Biochemist: The target is a four-helix bundle copper-binding protein from unclassified Candidatus Margulisiibacteriota, possibly one domain of it: MAKILELSDQIRECIGITKDCANTCTETQTYCLQLGGNHAELNHMRMLLDCTEMCNTCSDVMMRGSDYYQSICYTCAEICEWTAASCDQFEDMKMGMCADTCRQCANVCRQMSGKMGERSAA

The starting binder is a nanobody, numbered sequentially along its chain: QVQLQESGGGSVQAGGSLTLSCAASGYTYNTLMMGWFRQAPGKENEGVAAIRYIVDKLTYADSVKGRFTISRDNAKDTVYLRMNSLKPEDTAIYYCASQAYYRGYGVLEDYWGQGTQVTVSS

Predicted complex (target, then binder):
Amino acid sequence: MAKILELSDQIRECIGITKDCANTCTETQTYCLQLGGNHAELNHMRMLLDCTEMCNTCSDVMMRGSDYYQSICYTCAEICEWTAASCDQFEDMKMGMCADTCRQCANVCRQMSGKMGERSAA
Amino acid sequence: QVQLQESGGGSVQAGGSLTLSCAASGYTYNTLMMGWFRQAPGKENEGVAAIRYIVDKLTYADSVKGRFTISRDNAKDTVYLRMNSLKPEDTAIYYCASQAYYRGYGVLEDYWGQGTQVTVSS
Repeated sequence: MAKILELSDQIRECIGITKDCANTCTETQTYCLQLGGNHAELNHMRMLLDCTEMCNTCSDVMMRGSDYYQSICYTCAEICEWTAASCDQFEDMKMGMCADTCRQCANVCRQMSGKMGERSAA
Repeated sequence: QVQLQESGGGSVQAGGSLTLSCAASGYTYNTLMMGWFRQAPGKENEGVAAIRYIVDKLTYADSVKGRFTISRDNAKDTVYLRMNSLKPEDTAIYYCASQAYYRGYGVLEDYWGQGTQVTVSS
């Protein structure tokens, strides 16, 4: 028997923002490789790749209504913050845009991680 | 729809000043950035200055630091670029740009104006 999945507006917002963050990090990987130099440095590229994979995973577990989504969102928020900091080591506008997207993603994922609490069934 | 309209471009002698304006209209859901990009003939698009709303930070390209100032008039949804000490290499089409979520959760969009010409003669 399939349970009818009802996603709150808050969860739907987080799903969209995490998916947009993953897309942004993917595009930023290509941008950084095209520039080369410090933009393509291993640690920076690893952060972008890790953020991409975590954001996609976080979006998927929320979309499925997985019981573990709060824990995944907690980790996703930390990775997004680290990725934003890595992007902010650069002054060019596209890196700032990626950093901002990652910070917004971290903010909404942090809210989903359980620090704001879940509503109880009445 | 979000629409951006630039104004204030024109011709000026080297060392002169211009102020560009960008009026935003339409509904935006959670704006992350508003700013200015420029493109000189035969060259790639370059970020010039931005207001990064999440971190409440102003960002400038190295080539314009100390000469250009970005600001915002919240009452009119208008962003300004004050350009002082203009050089011939500042000659370009200047575009207002915004990155924001629009029409629901998780739809991240880039919005661009039509551009305004700035010409700096020797």

How does it sit?

Structural biologist: Mostly against the target's helices. In CDR1, Y29 hydrogen-bonds to target E13, while L32 and M33 rest on target Q104 and M97. In CDR2, R52 forms salt bridges with target D88 and D100, and I54 and V55 lie against target R103. In CDR3, Y101 meets target I17 and Q104, Y105 meets R12, and L108 meets D20. Framework K65 pairs with target E91.

Every structure and verdict here comes from computation, with no affinity measured. Each step mutates the template, meaning the best design so far.

Biochemist: Classify L32I: does it enhance affinity, reduce it or leave it alone?

Structural biologist: It is predicted to reduce it. Leucine in CDR1 rests against target Q104, whereas the isoleucine variant has no reliable pose. Branching nearer the backbone may fit poorly here.

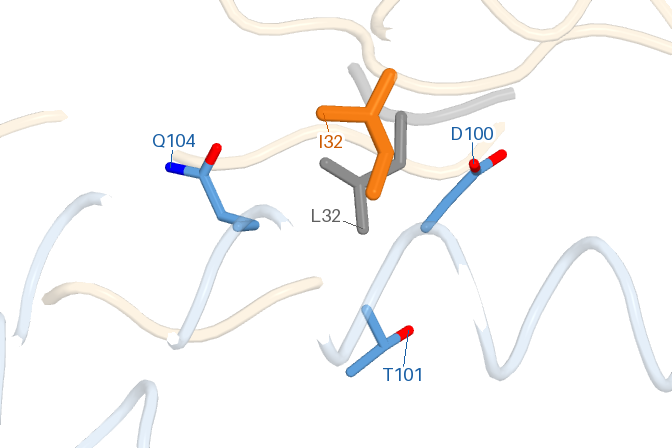
L32I near target D100, T101 and Q104, with the old side chain gray, the new one orange and target residues blue. Each close-up shows one of several predicted models, with close polar atoms joined by dashes; a bond that most other predictions lack is treated as absent in the text.

Biochemist: Is Q99I expected to be enhancing or reducing?

Structural biologist: Expected to be enhancing, so it enters the template. This CDR3 glutamine only grazes target M97 and T101, but isoleucine settles against M97, and binder T59 gains contact with target M93. A nonpolar side chain plausibly suits the methionine better.

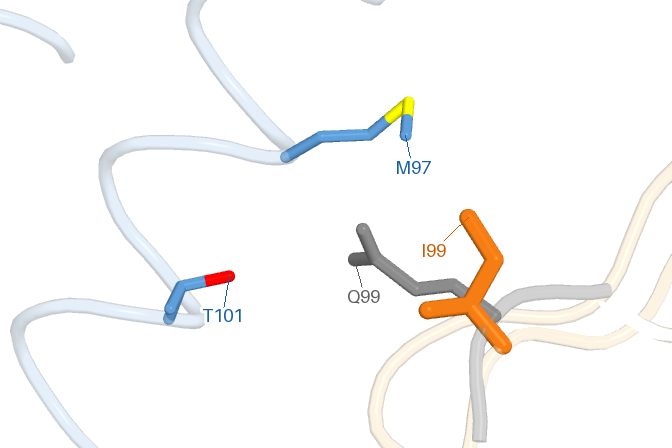
Q99I with target M97 and T101.

Biochemist: Does M33A with I54P tend to improve or spoil binding?

Structural biologist: It spoils it badly in the prediction, leaving no trustworthy pose. In the template, M33 covers target M97, and I54 lies across target D100, R103 and Q104. Alanine removes bulk and proline constrains the backbone, so either could be responsible.

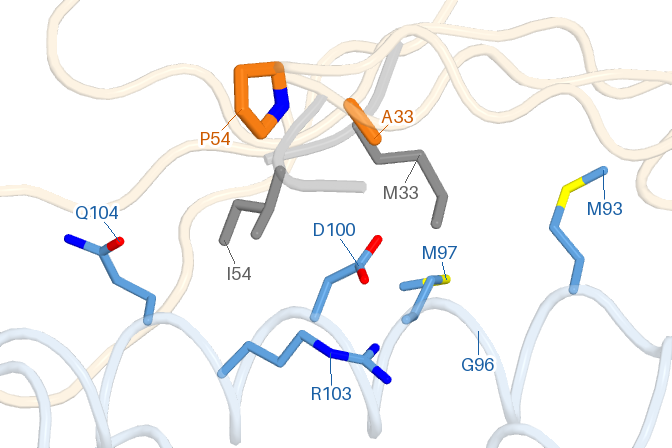
M33A and I54P laid onto the template's pose, with target M97, D100, R103 and Q104.

Biochemist: Is M33W with L108P expected to increase affinity?

Structural biologist: No, a large decrease is expected, and the pose becomes uncertain. M33 normally touches target M97, while L108 in CDR3 lies against target D20 and hydrogen-bonds to it through its backbone. This pair alone cannot say which mutation matters.

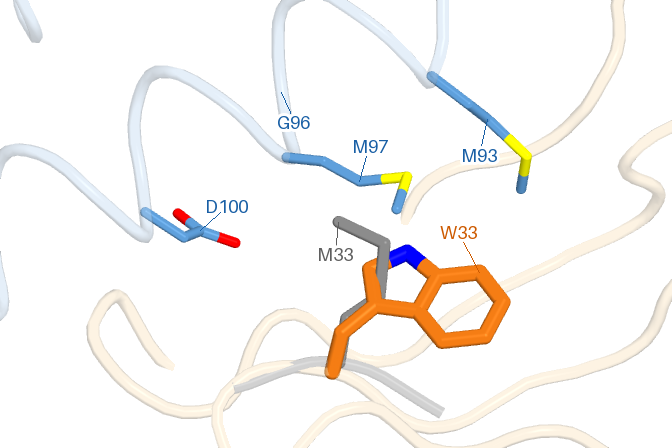
M33W with target M93, G96, M97 and D100.

Biochemist: Does T59R with V107D make the binder less effective?

Structural biologist: Yes, far less in the prediction, with no dependable placement. T59 in CDR2 sits on target M93, and V107 in CDR3 brushes target D20. Arginine might crowd the former and aspartate repel the latter, but the effects are not separated.

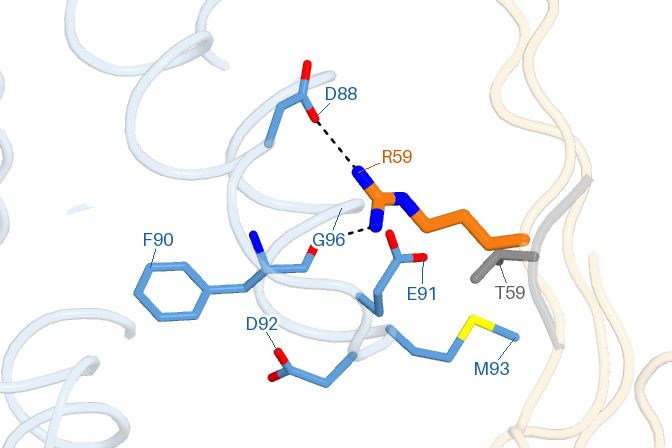
T59R with target D88, E91, D92 and M93.

Biochemist: How does Y101D change affinity?

Structural biologist: It probably lowers it sharply, according to the model. The CDR3 tyrosine spans target I17, D20 and Q104, and no convincing pose remains without it. Aspartate gives up the ring and would bring negative charge near D20.

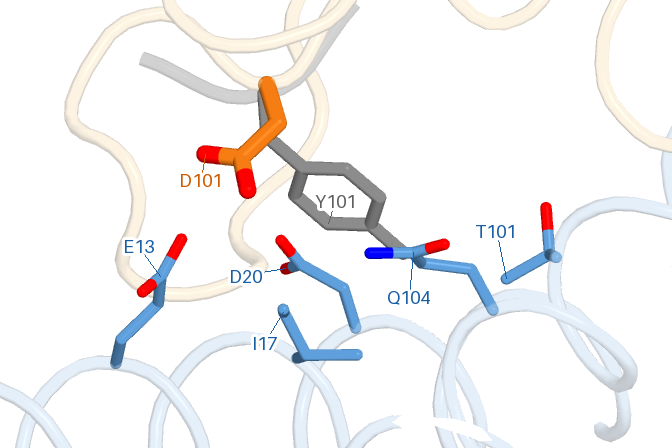
Y101D laid onto the template's pose, with target E13, I17, D20 and Q104.

Biochemist: How would you classify L32F with Y105F?

Structural biologist: As strongly affinity-reducing in the prediction, without a reliable pose. L32 contacts target Q104, while Y105 in CDR3 only skims target R12, E13 and G16. A rigid ring at 32 may fit badly, though losing the hydroxyl at 105 could also count.

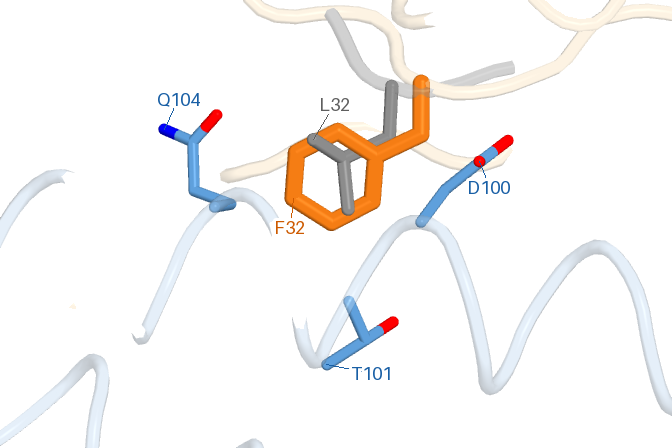
L32F with target D100, T101 and Q104.

Biochemist: Should V107L with L108D be enhancing or reducing?

Structural biologist: Expected to be heavily reducing, and the binder cannot be placed with confidence. V107 brushes target D20, and L108 holds it by side chain and backbone. A new aspartate could repel D20, but the larger residue at 107 may contribute.

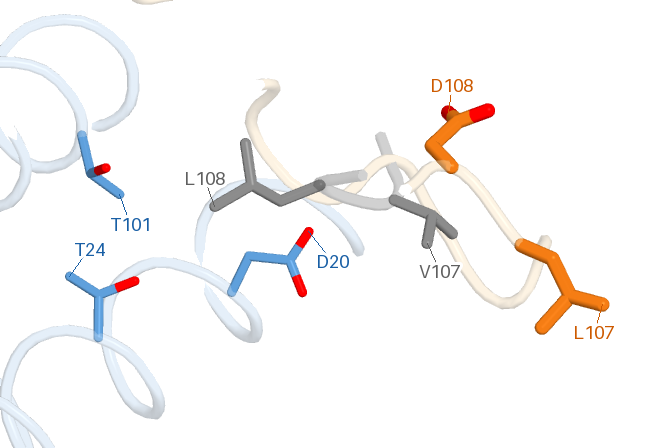
V107L and L108D laid onto the template's pose, with target D20, T24 and T101.

Biochemist: Does L108P by itself improve or spoil binding?

Structural biologist: It is predicted to spoil it severely, with no credible pose. Proline lacks the amide hydrogen that leucine can offer target D20, a likely explanation. This mutation could therefore account for the earlier loss alongside M33W.

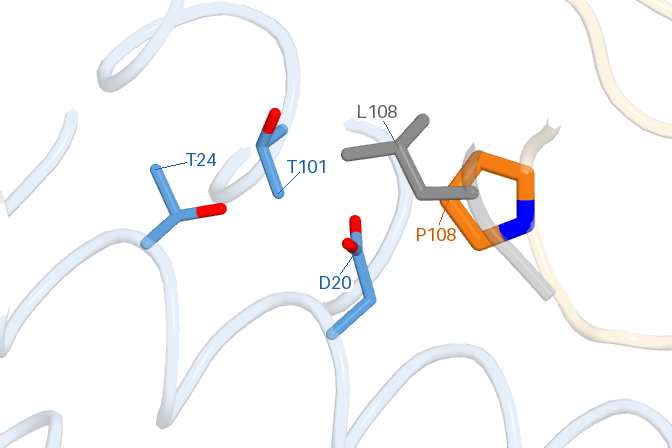
L108P with target D20, T24 and T101.

Biochemist: Is an increase in affinity expected from Y101R?

Structural biologist: No, a steep decrease is expected. Tyrosine's contacts with target I17, D20 and Q104 give way to an uncertain pose. Since both aspartate and arginine fare poorly, I infer that the ring matters more than charge.

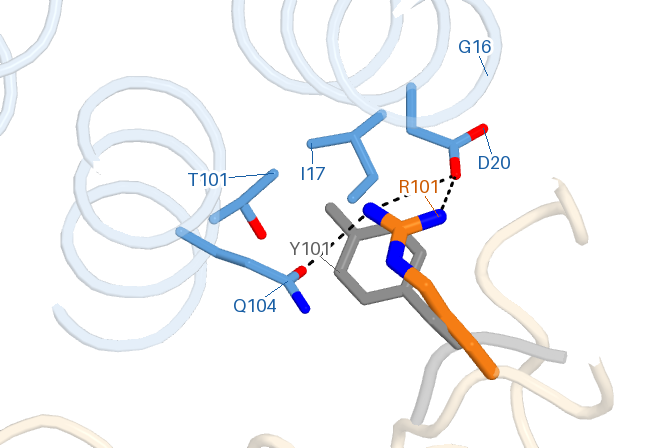
Y101R with target I17, D20 and Q104.

Biochemist: Does M33W with I54M render the binder less effective?

Structural biologist: No, it is predicted to be more effective, and both join the template. W33 keeps the contact with target M97, and also reaches target D100 and hydrogen-bonds to it, presumably through its ring NH. M54 keeps target R103 and Q104 but lets go of D100. The tryptophan looks useful, although neither mutation earns the credit alone.

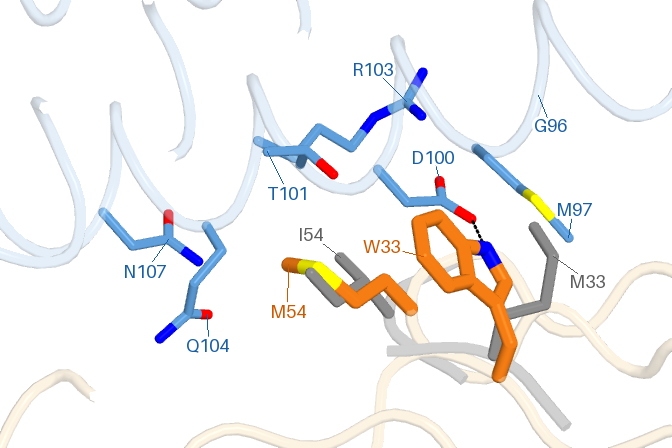
M33W and I54M with target M97, D100, R103 and Q104.

Biochemist: What does Y101R do to affinity in this template?

Structural biologist: It lowers predicted affinity greatly, though this time there is a pose. Tyrosine rests on target I17 and Q104. Arginine keeps I17, forms a salt bridge with target D20 and hydrogen-bonds to Q104, while binder M54 gains target D100. These attractive contacts do not explain the loss, so a new salt bridge is no guarantee.

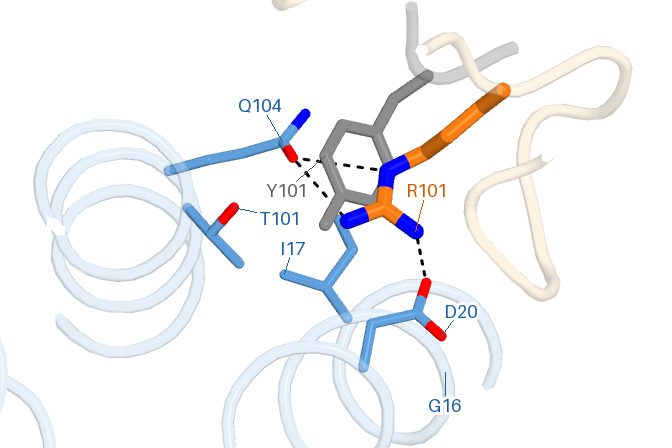
Y101R in the updated template, with target I17, D20 and Q104.

Biochemist: Is T59D classed as enhancing, reducing or neutral?

Structural biologist: Strongly reducing, by prediction, with no secure pose. Threonine lies on target M93, next to acidic E91 and D92. Aspartate loses the methyl group and adds a charge that probably suits this patch poorly.

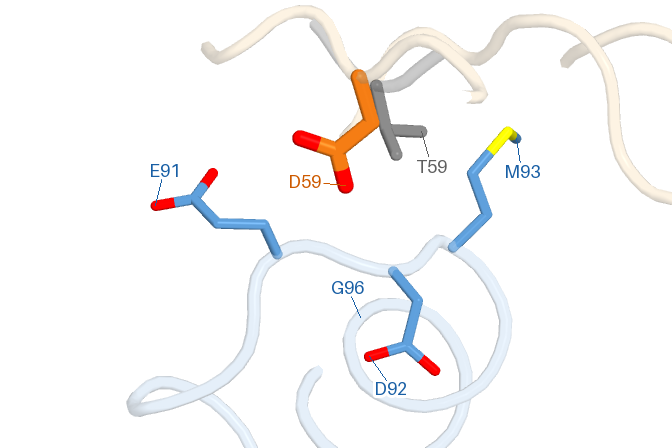
T59D with target E91, D92, M93 and G96.

Biochemist: Which way is Y102L with G104Y expected to move affinity?

Structural biologist: Upward, in the prediction, and both are carried forward. Neither new CDR3 side chain touches the target steadily; before, Y102 has no lasting contact and G104 just grazes target D9 and E13. Elsewhere, binder Y101 gains a hydrogen bond to target E13, and T59 one to the backbone of target E91. M54 picks up target D100 as W33 loses it. The benefit may be indirect, through loop shape, and belongs to the pair.

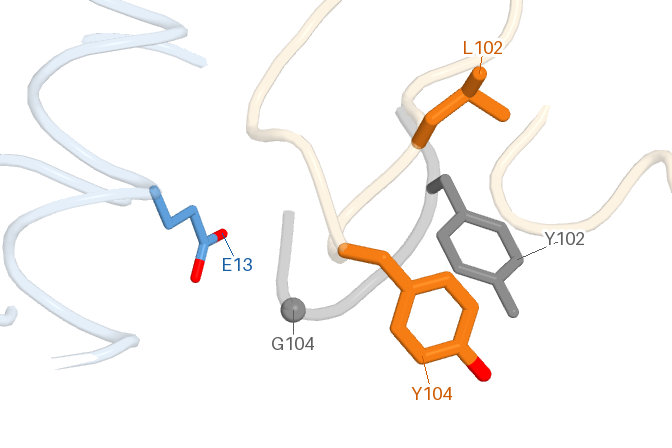
Y102L and G104Y with target E13.

Biochemist: Does Y101R with E109Y tend to help or spoil binding?

Structural biologist: It spoils predicted binding badly, and no pose is convincing. Y101 now hydrogen-bonds to target E13 and lies against E13, I17 and Q104, whereas E109 in CDR3 has no stable contact. Given its earlier showings, arginine is the likelier cause, but E109Y is not isolated.

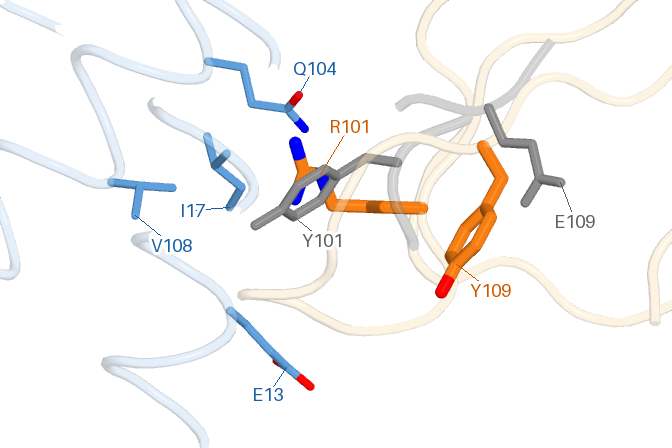
Y101R and E109Y with target E13, I17, Q104 and V108.

Biochemist: Is L32M expected to increase affinity?

Structural biologist: Yes, an increase is expected, and it enters the template. Leucine touches target Q104, while methionine reaches D100 as well. Neighboring W33 regains its hydrogen bond to D100 and meets target G96. A flexible, unbranched chain may fit where isoleucine does not.

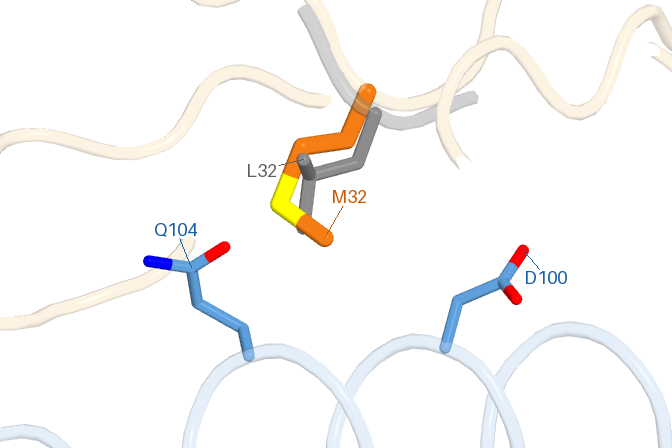
L32M with target D100 and Q104.

Biochemist: Does M32H with R103K make the binder less effective?

Structural biologist: Yes, much less in the model, which finds no firm pose. M32 covers target D100 and Q104, and the binder's own R103, in CDR3, lies against target E13 in a salt bridge. Histidine puts a ring at 32, and lysine keeps the charge with less reach. Either might be to blame.

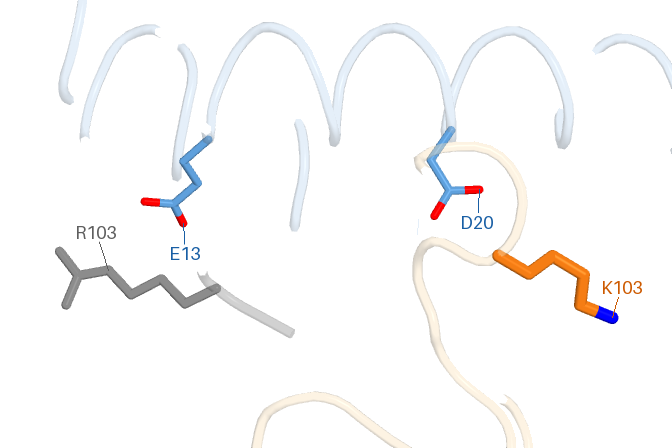
R103K laid onto the template's pose, with target E13 and D20.

Biochemist: How does G106E change affinity?

Structural biologist: It probably lowers it a great deal, by this prediction. The CDR3 glycine makes a backbone-to-backbone hydrogen bond with target I17, while glutamate holds no steady contact. Binder R103 also loses target E13, and binder Y104 loses R12. A side chain here seems to prevent the loop's close approach.

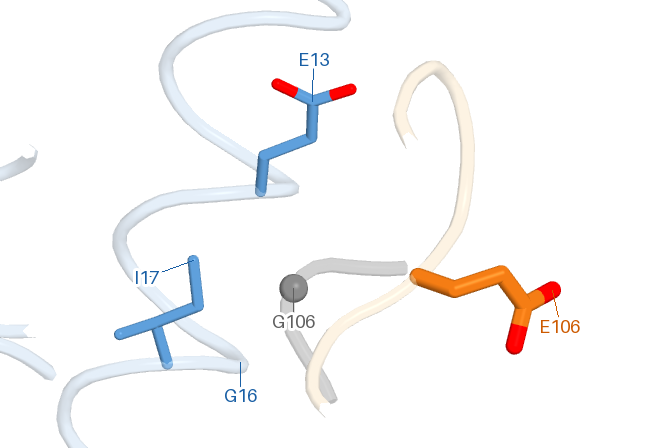
G106E with target E13, G16 and I17.

Biochemist: Which design comes out best overall?

Structural biologist: The one carrying L32M, M33W, I54M, Q99I, Y102L and G104Y. Its modelled interface is confident, and it is predicted to bind far better than the start.

Its sequence is: QVQLQESGGGSVQAGGSLTLSCAASGYTYNTMWMGWFRQAPGKENEGVAAIRYMVDKLTYADSVKGRFTISRDNAKDTVYLRMNSLKPEDTAIYYCASIAYLRYYGVLEDYWGQGTQVTVSS

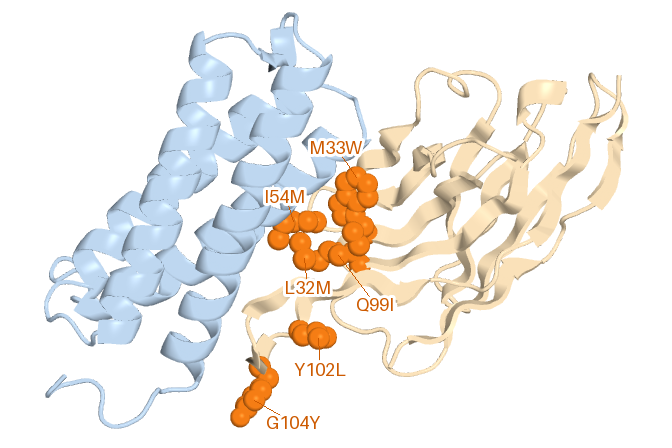
The final complex, with the target pale blue, the binder pale orange and side chains that differ from the start as orange spheres.

Biochemist: What does this target want from a binder?

Structural biologist: The predictions favor nonpolar cover over target M93 and M97, supplied by binder W33, I99 and the small, neutral T59. W33 also hydrogen-bonds to target D100. Flexible methionines at 32 and 54 lie over target D100 and Q104, though the evidence for 54, like that for 33, comes from a pair.

The favored design meets acidic sites with positive charges: binder R52 with target D88 and D100, K65 with E91, and R103 with E13. Of these, only R103 is varied, and never alone.

In CDR3, the predictions favor tyrosine at 101 against target E13, I17 and Q104, glycine at 106 for backbone contact with I17, and leucine at 108 with its backbone free to bond to D20. Y104, which arrives with L102, ends up against target R12.

They disfavor isoleucine and possibly rings at 32, either charge at 101, acidic side chains at 59 and 106, and proline at 108.